# Design review: a nanobody against a TipAS domain

The target was a TipAS antibiotic-recognition domain-containing protein from Actinomycetes: MDVMLQGFNDAYEAEVVERWGRAAFEASNQWWHGKSVHQQLDWKSNAEALLTRWREIQEEGHEPDSVVAQEHAAVHLDWFAAIPGTPMHDGDEEKSAAMLLGAADQYESDPDFHLSFGGAAAARFAAAALRSHVQQH

The starting binder was a 119-residue nanobody (VHH): QVQLVESGGGLVQPGGSLRLSCAASGFTIDDYGMYWVRQAPGKGPEWLSHMTAGGGLTKYTDSVKGRFTISRDNAKNTLYLQMNSLKPDDTAVYYCVALSLDDGIRLYWGQGTQVTVSS

In silico complex, binder last:
């Protein structure tokens, strides 16, 4: 799992501020640093499980627009929404769709994400499913 | 300990309305993804509606879009499903479901409330 997906911290301030603004960084940073070390490790473990479930669904032969895949897309959306400062948390529908599509693009194109998903096929499947989720919105 | 308790089900005539409630305890409803799911006799579960953590985004399946409305009251820590224009096909047990990200990825289910739409 890429460090950028494991939570917000001081090392990523400039990137978060540029994409989402100072208030978003401050909200997510306070939230992250309010966690114990154990809670931070649990969050990272949950993120890994999120991506592993995409691989399982893909290997089981489901289509990206299937009920099984779209249920997991909803879980993925909820994962973002749990982070204060994200548009999903704030209820901004247009920015939430843009963030999901941006995540899908990164998952499809970035070799570090391919490793995190356990393979390029799983990452591309997740990207397709998230794009489908936005369209069904 | 996480608990979800649904209420507000019952017998209603076609075209009628009901409001289901889901009282949550052991967690703050605003921090969780919340769902309504129903299961009709002889059918698999149907995931009807979803409200994200923070409450900003909602989604509905096509069969209930325009008739059902998901909402929450954070002060009462309660999720609602307003059901209008009810049809016999809406007869089912209705469940409130919470997605927890606190200790693994887990779904917590209520015990369900029966809705029967019949003359």
């Amino acid at each position: 799992m890429d460090v950028m997906l494991q939570g917000f911290n001081d090392a990523y301030e400039a990137e978060v501020v540029e994409r989402w603004g100072r208030a978003a960084f401050e909200a997510s940073n306070q939230w992250w640093h309010g966690k114990s070390v154990h809670q931070q490790l649990d969050w990272k473990s949950n993120a890994e499980a999120l991506l592993t479930r995409w691989r399982e669904i893909q290997e089981e032969g489901h289509e990206p627009d299937s009920v099984v895949a779209q249920e997991h897309a909803a879980v993925h959306l909820d994962w973002f929404a749990a982070i204060p400062g994200t548009p999903m948390h704030d209820g901004d529908e247009e920015k939430s769709a843009a963030m999901l599509l941006g995540a899908a693009d990164q998952y499809e194109s970035d070799p570090d994400f391919h490793l995190s998903f356990g393979g390029a096929a799983a990452a591309r499947f997740a990207a397709a499913a998230l794009r489908s989720h936005v369209q069904q919105h | 300990q996480v608990q979800l308790v649904e209420s507000g089900g019952g017998l209603v005539q076609p075209g009628g309305s009901l409001r289901l409630s889901c009282a949550a305890s052991g967690f703050t409803i605003d921090d969780y993804g919340m769902y309504w799911v129903r299961q009709a006799p002889g059918k698999g579960p149907e995931w009807l509606s979803h409200m994200t953590a923070g409450g900003g985004l909602t989604k509905y399946t096509d069969s209930v879009k325009g008739r059902f409305t998901i909402s929450r009251d954070n002060a009462k820590n309660t999720l609602y499903l307003q059901m209008n224009s009810l049809k016999p096909d809406d007869t089912a047990v209705y469940y409130c479901v919470a997605l927890s990200l606190d200790d693994g990825i887990r779904l917590y289910w209520g015990q369900g409330t029966q809705v029967t739409v019949s003359s």

The site was mostly helical. On the target, nonpolar A74, V75, L77, W79, A81 and A82 lay around acidic D78, with D42, N46, E71, H89 and the C-terminal stretch from H133 to H137 extending the surface.

All structures and binding effects described here were computed, and none was measured. Numbering is sequential along each chain and follows no antibody scheme. Each trial was compared with its parent, the best design up to that point.

## Trial 1: A53P

The predicted interaction with the target benefited greatly from A53P in CDR2. The starting binder could not be placed reliably, whereas the variant settled with P53 against target D78, A81 and A82. Proline restricts the backbone and offers a compact nonpolar ring, which may have shaped the loop to fit this helix. A53P was carried forward.

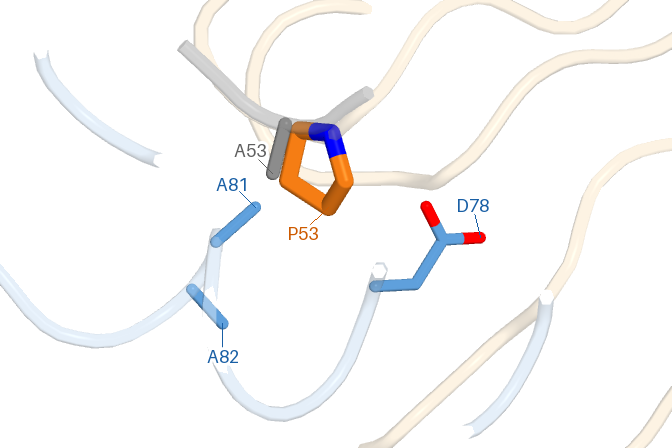
A53P beside target D78, A81 and A82, with the old side chain gray, the new one orange and target residues blue. In every panel, a dashed line is a polar contact in that particular model; the text follows the consensus of the predictions, so the two can differ.

## Trial 2: H50F

When H50F was modeled in CDR2, the complex was strongly destabilized. The parent's H50 had rested against target A74 and D78 and hydrogen-bonded to D78, but the variant had no dependable pose. Phenylalanine retains an aromatic ring without a hydrogen-bond donor, so it probably left the carboxylate short of a partner. H50 stayed.

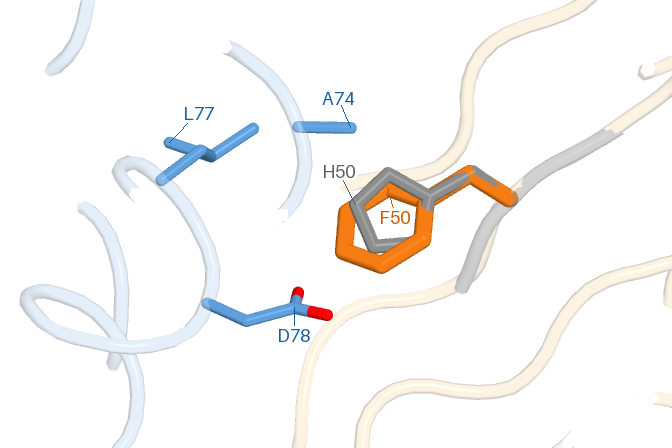
H50F overlaid on the parent's pose, with target A74, L77 and D78.

## Trial 3: G33K

G33K, in CDR1, marked a large regression in predicted binding. Binder G33 had only grazed target D78, and with lysine no convincing placement emerged. Although lysine could in principle pair with that acid, there may have been no room for its long side chain. The replacement was dropped.

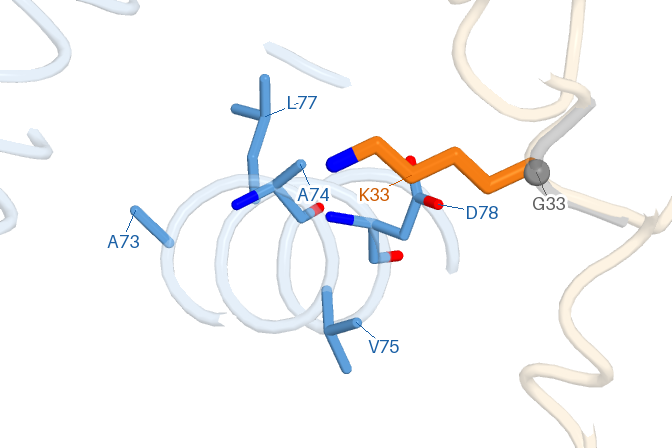
G33K overlaid on the parent's pose, with target A74, V75, L77 and D78.

## Trial 4: G33Y

With G33Y in place, the target was predicted to be engaged far worse than by the parent. Glycine's marginal contact with target D78 again gave way to an uncertain pose. The shared result for two chemically different, large side chains suggested a limit on space or backbone shape. G33 was retained.

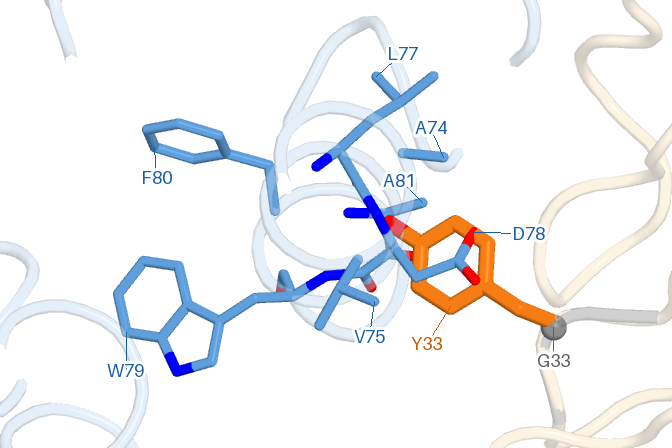
G33Y overlaid on the parent's pose, with target residues including A74, L77, D78 and A81.

## Trial 5: L107K

The modeled interaction gained greatly from L107K in CDR3. Leucine had made no consistent contact with the target, while lysine formed a salt bridge with target E71. Binder F101's position, then still L101, also came to rest against target D78. Complementary charge, perhaps with a shift of the loop, was a plausible explanation. The parent became A53P/L107K.

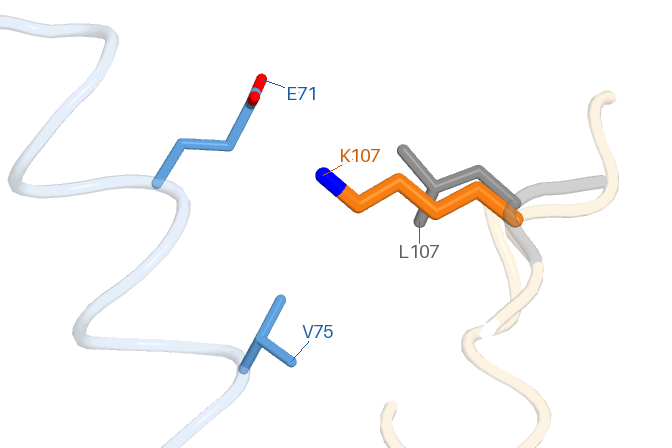
L107K with target E71 and V75.

## Trial 6: L101F

Modeling L101F in CDR3 stabilized the complex. Phenylalanine kept the backbone hydrogen bond to target N46 and extended leucine's packing on target D78 to V75 and W79. Its broad ring probably covered this partly nonpolar patch better.

Elsewhere, hydrogen bonds appeared between the backbones of binder G55 and target H89, from binder K59 to the backbone of target H133, and from the backbone of binder D103 to target D42. Binder L57 and K59 left target L77, and binder G104 lost its backbone bond to target N46. The parent became A53P/L101F/L107K.

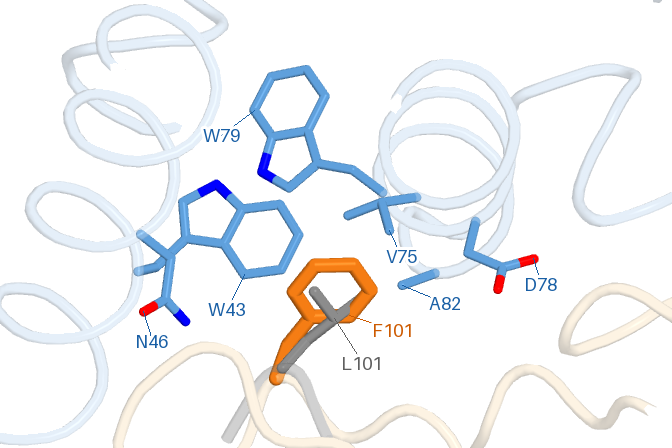
L101F with target N46, V75, D78 and W79.

## Trial 7: G104Y

G104Y, in CDR3, was a large step back in computed binding. The backbone of binder G104 had hydrogen-bonded to target D42, whereas tyrosine merely brushed target N46. Neighboring binder D103 also lost its backbone bond to D42. Glycine likely permitted a turn that presented both backbone groups to the acid, and it was kept.

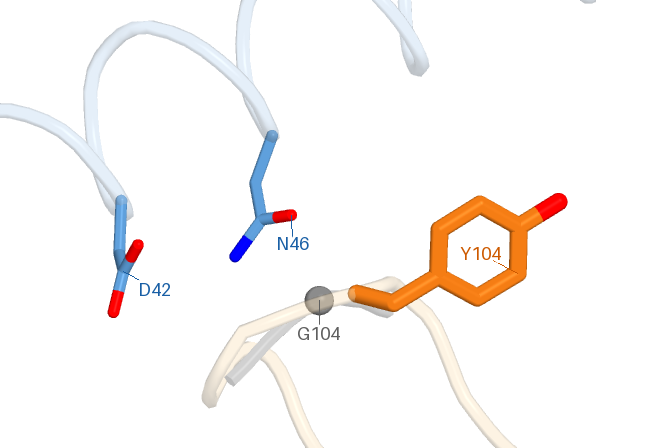
G104Y with target D42 and N46.

## Trial 8: P53A

With the CDR2 reversion P53A, predicted engagement was worse than the parent's. Proline had touched target D78 and A81, but alanine reached only A81. Binder G55 and K59 lost their hydrogen bonds to target H89 and H133, while binder L57 and K59 returned to target L77. This supported a role for proline in positioning the loop, and P53 stayed.

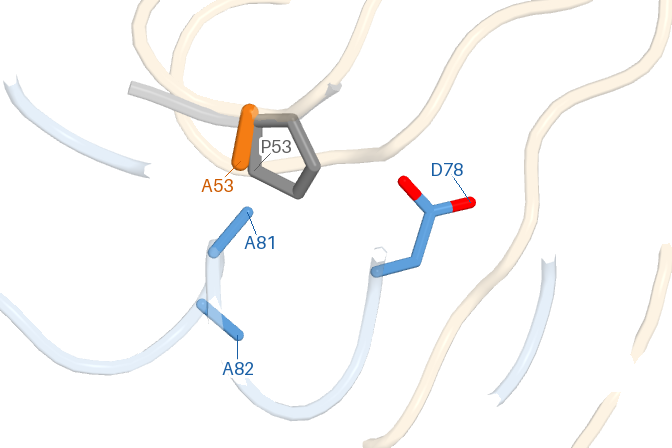
P53A with target D78, A81 and A82.

## Trial 9: K59H

The predicted interaction was essentially unaffected by K59H in CDR2. Lysine had hydrogen-bonded to the backbones of target H133 and Q136 and lain against H133 and H137. Histidine instead both touched and hydrogen-bonded to target H137, apparently a comparable way of holding the target's tail. The parent kept K59.

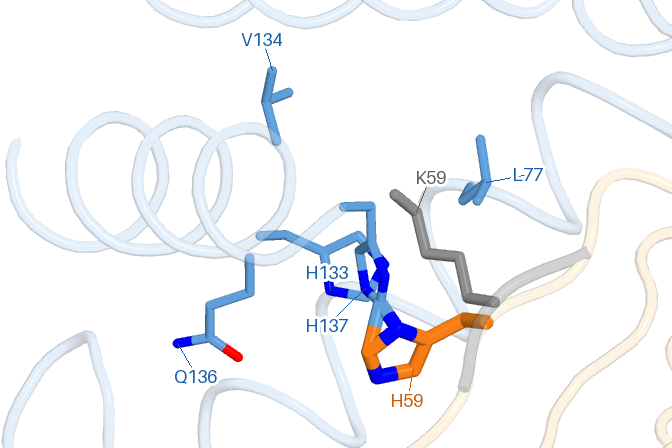
K59H with target H133, Q136 and H137.

## Trial 10: F101S

When F101S was modeled in CDR3, the complex was markedly destabilized. Serine preserved the backbone bond to target N46 but gave up the packing on target V75, D78 and W79. CDR2 also lost contacts with target A81, H89 and H133.

Binder D102 gained a backbone bond to target N46, and binder K107 recovered its salt bridge to target E71, which had lapsed in the parent. These gains seemingly could not offset the missing ring. F101 remained.

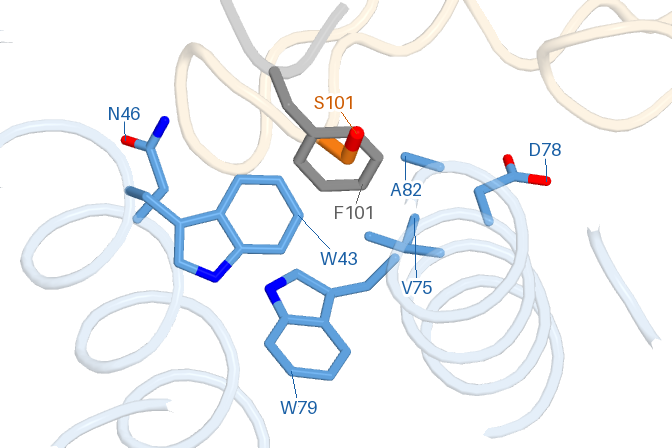
F101S with target N46, V75, D78 and W79.

## Trial 11: P53N

P53N fell far below the parent in predicted binding. Asparagine stayed against target A81 and exchanged proline's packing on target D78 for a hydrogen bond to its backbone. Binder H50 lost its packing on D78, and the CDR2 bonds to target H89 and H133 disappeared. Binder L57 gained target L77, and binder F101 gained target N46 and A47. As with alanine, the loop probably sat less well without proline, which was retained.

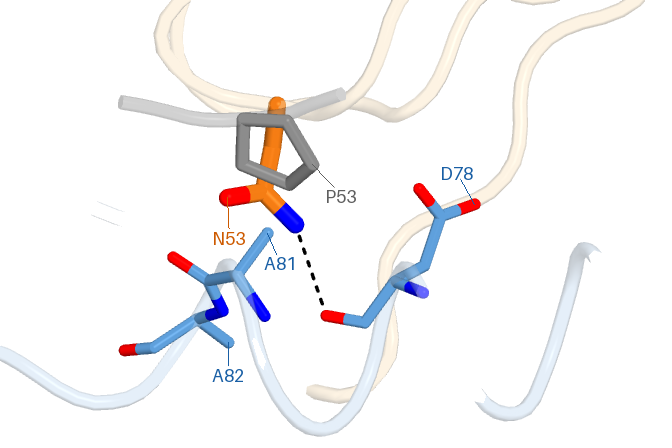
P53N with target D78, A81 and A82.

## Trial 12: L99W

With L99W in CDR3, the modeled binder engaged the target much less well. Tryptophan contacted target V75 and D78, as leucine had. However, binder F101 moved off those residues onto target N46, A47 and L50, and binder D103 lost its backbone bond to target D42. The bulky indole appeared to crowd F101 out, and the replacement was discarded.

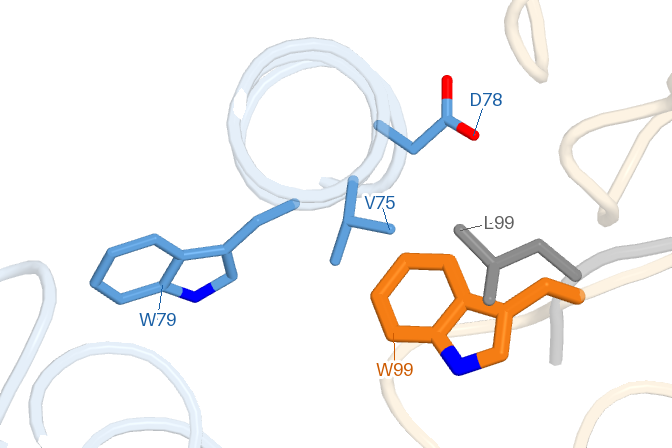
L99W with target V75, D78 and W79.

## Trial 13: G104P

The computed interaction suffered with G104P in CDR3. Proline leaned against target D42 where glycine had made a backbone hydrogen bond, and the backbone bond of binder D103 switched from target D42 to N46. Proline lacks an amide hydrogen and, like tyrosine, probably disturbed the turn facing D42. G104 stayed.

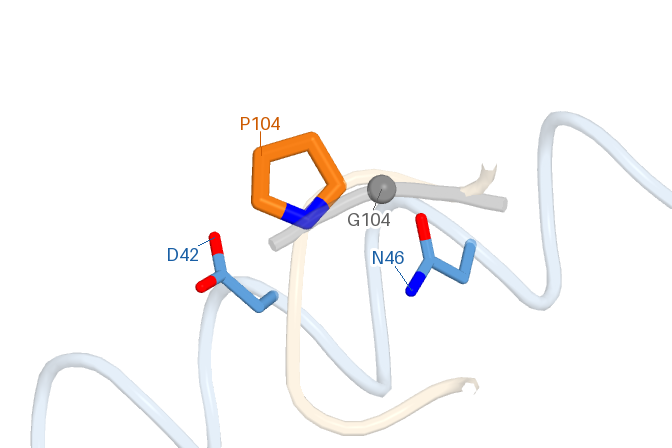
G104P with target D42 and N46.

## Trial 14: D102Y

Introducing D102Y in CDR3 destabilized the modeled complex. Aspartate had scarcely reached target D42, and tyrosine only skimmed target N46 and A82. Binder I105 gained target R53 and H72, and binder K107 paired with target E71. Meanwhile, binder H50 and P53 lost packing on target D78 and A81, respectively, and binder G55 lost its bond to target H89. The cost therefore seemed indirect, arising from a shifted pose. D102 was kept.

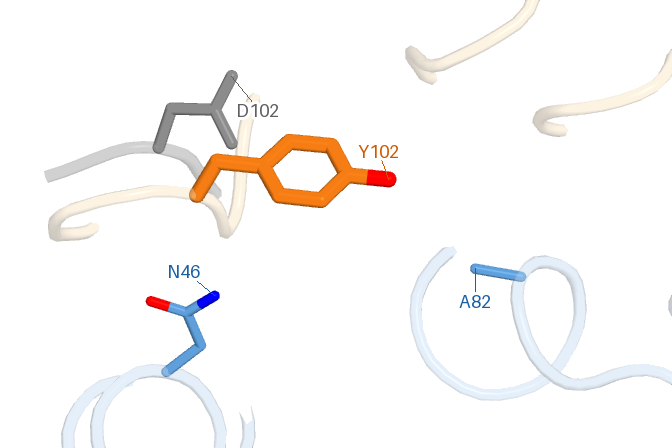
D102Y with the parent overlaid on the variant's pose, beside target N46 and A82.

## Trial 15: I105F

I105F, in CDR3, was a major regression in predicted binding. Isoleucine had touched target N46, while phenylalanine also reached target A49, L50, V75 and W79. Binder F101 traded target V75 for A82, binder L57 gained target L77, and the CDR2 bonds to target H89 and H133 were lost. The new ring may have competed with F101 for the same patch. The parent was unchanged.

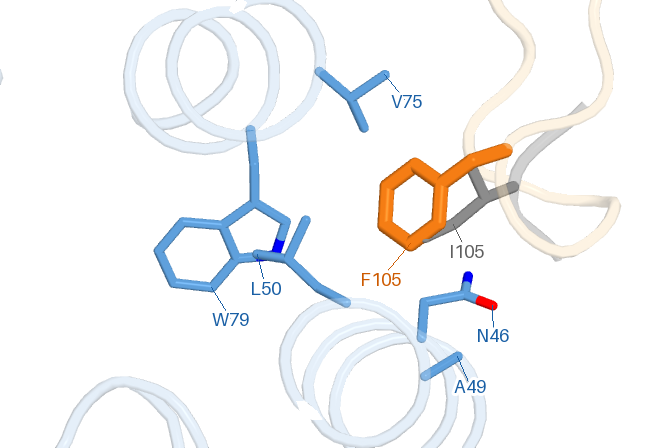
I105F with target N46, A49, L50, V75 and W79.

## The resulting design and the target's preferences

The best design was A53P/L101F/L107K: QVQLVESGGGLVQPGGSLRLSCAASGFTIDDYGMYWVRQAPGKGPEWLSHMTPGGGLTKYTDSVKGRFTISRDNAKNTLYLQMNSLKPDDTAVYYCVALSFDDGIRKYWGQGTQVTVSS

It had a confidently modeled interface and was predicted to bind far better than the start.

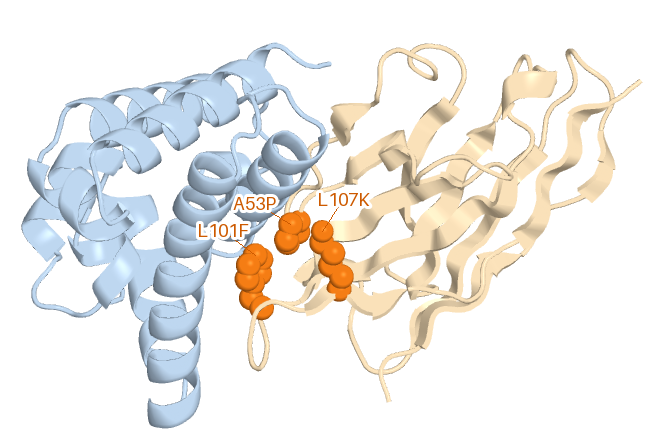
The whole final complex, with the target pale blue, the binder pale orange and the A53P/L101F/L107K side chains as orange spheres.

The predictions favored an interface centered on target D78, with hydrogen bonds from binder Y35 and H50 and nonpolar packing around them. That packing was best served by proline at binder position 53, a moderately sized leucine at 99 and an aromatic ring at 101, against target V75 and W79.

At the edges, they favored glycine at binder position 104, where the backbone met target D42, and accepted either lysine or histidine at 59, beside the target's tail. Lysine was preferred to leucine at binder position 107, although its salt bridge to target E71 was absent from the final model.

The predictions argued against large side chains at binder position 33, loss of hydrogen bonding at 50, and added aromatic bulk at 99, 102, 104 or 105. They favored preserving the placement of CDR2 and F101 over gaining new contacts at their expense.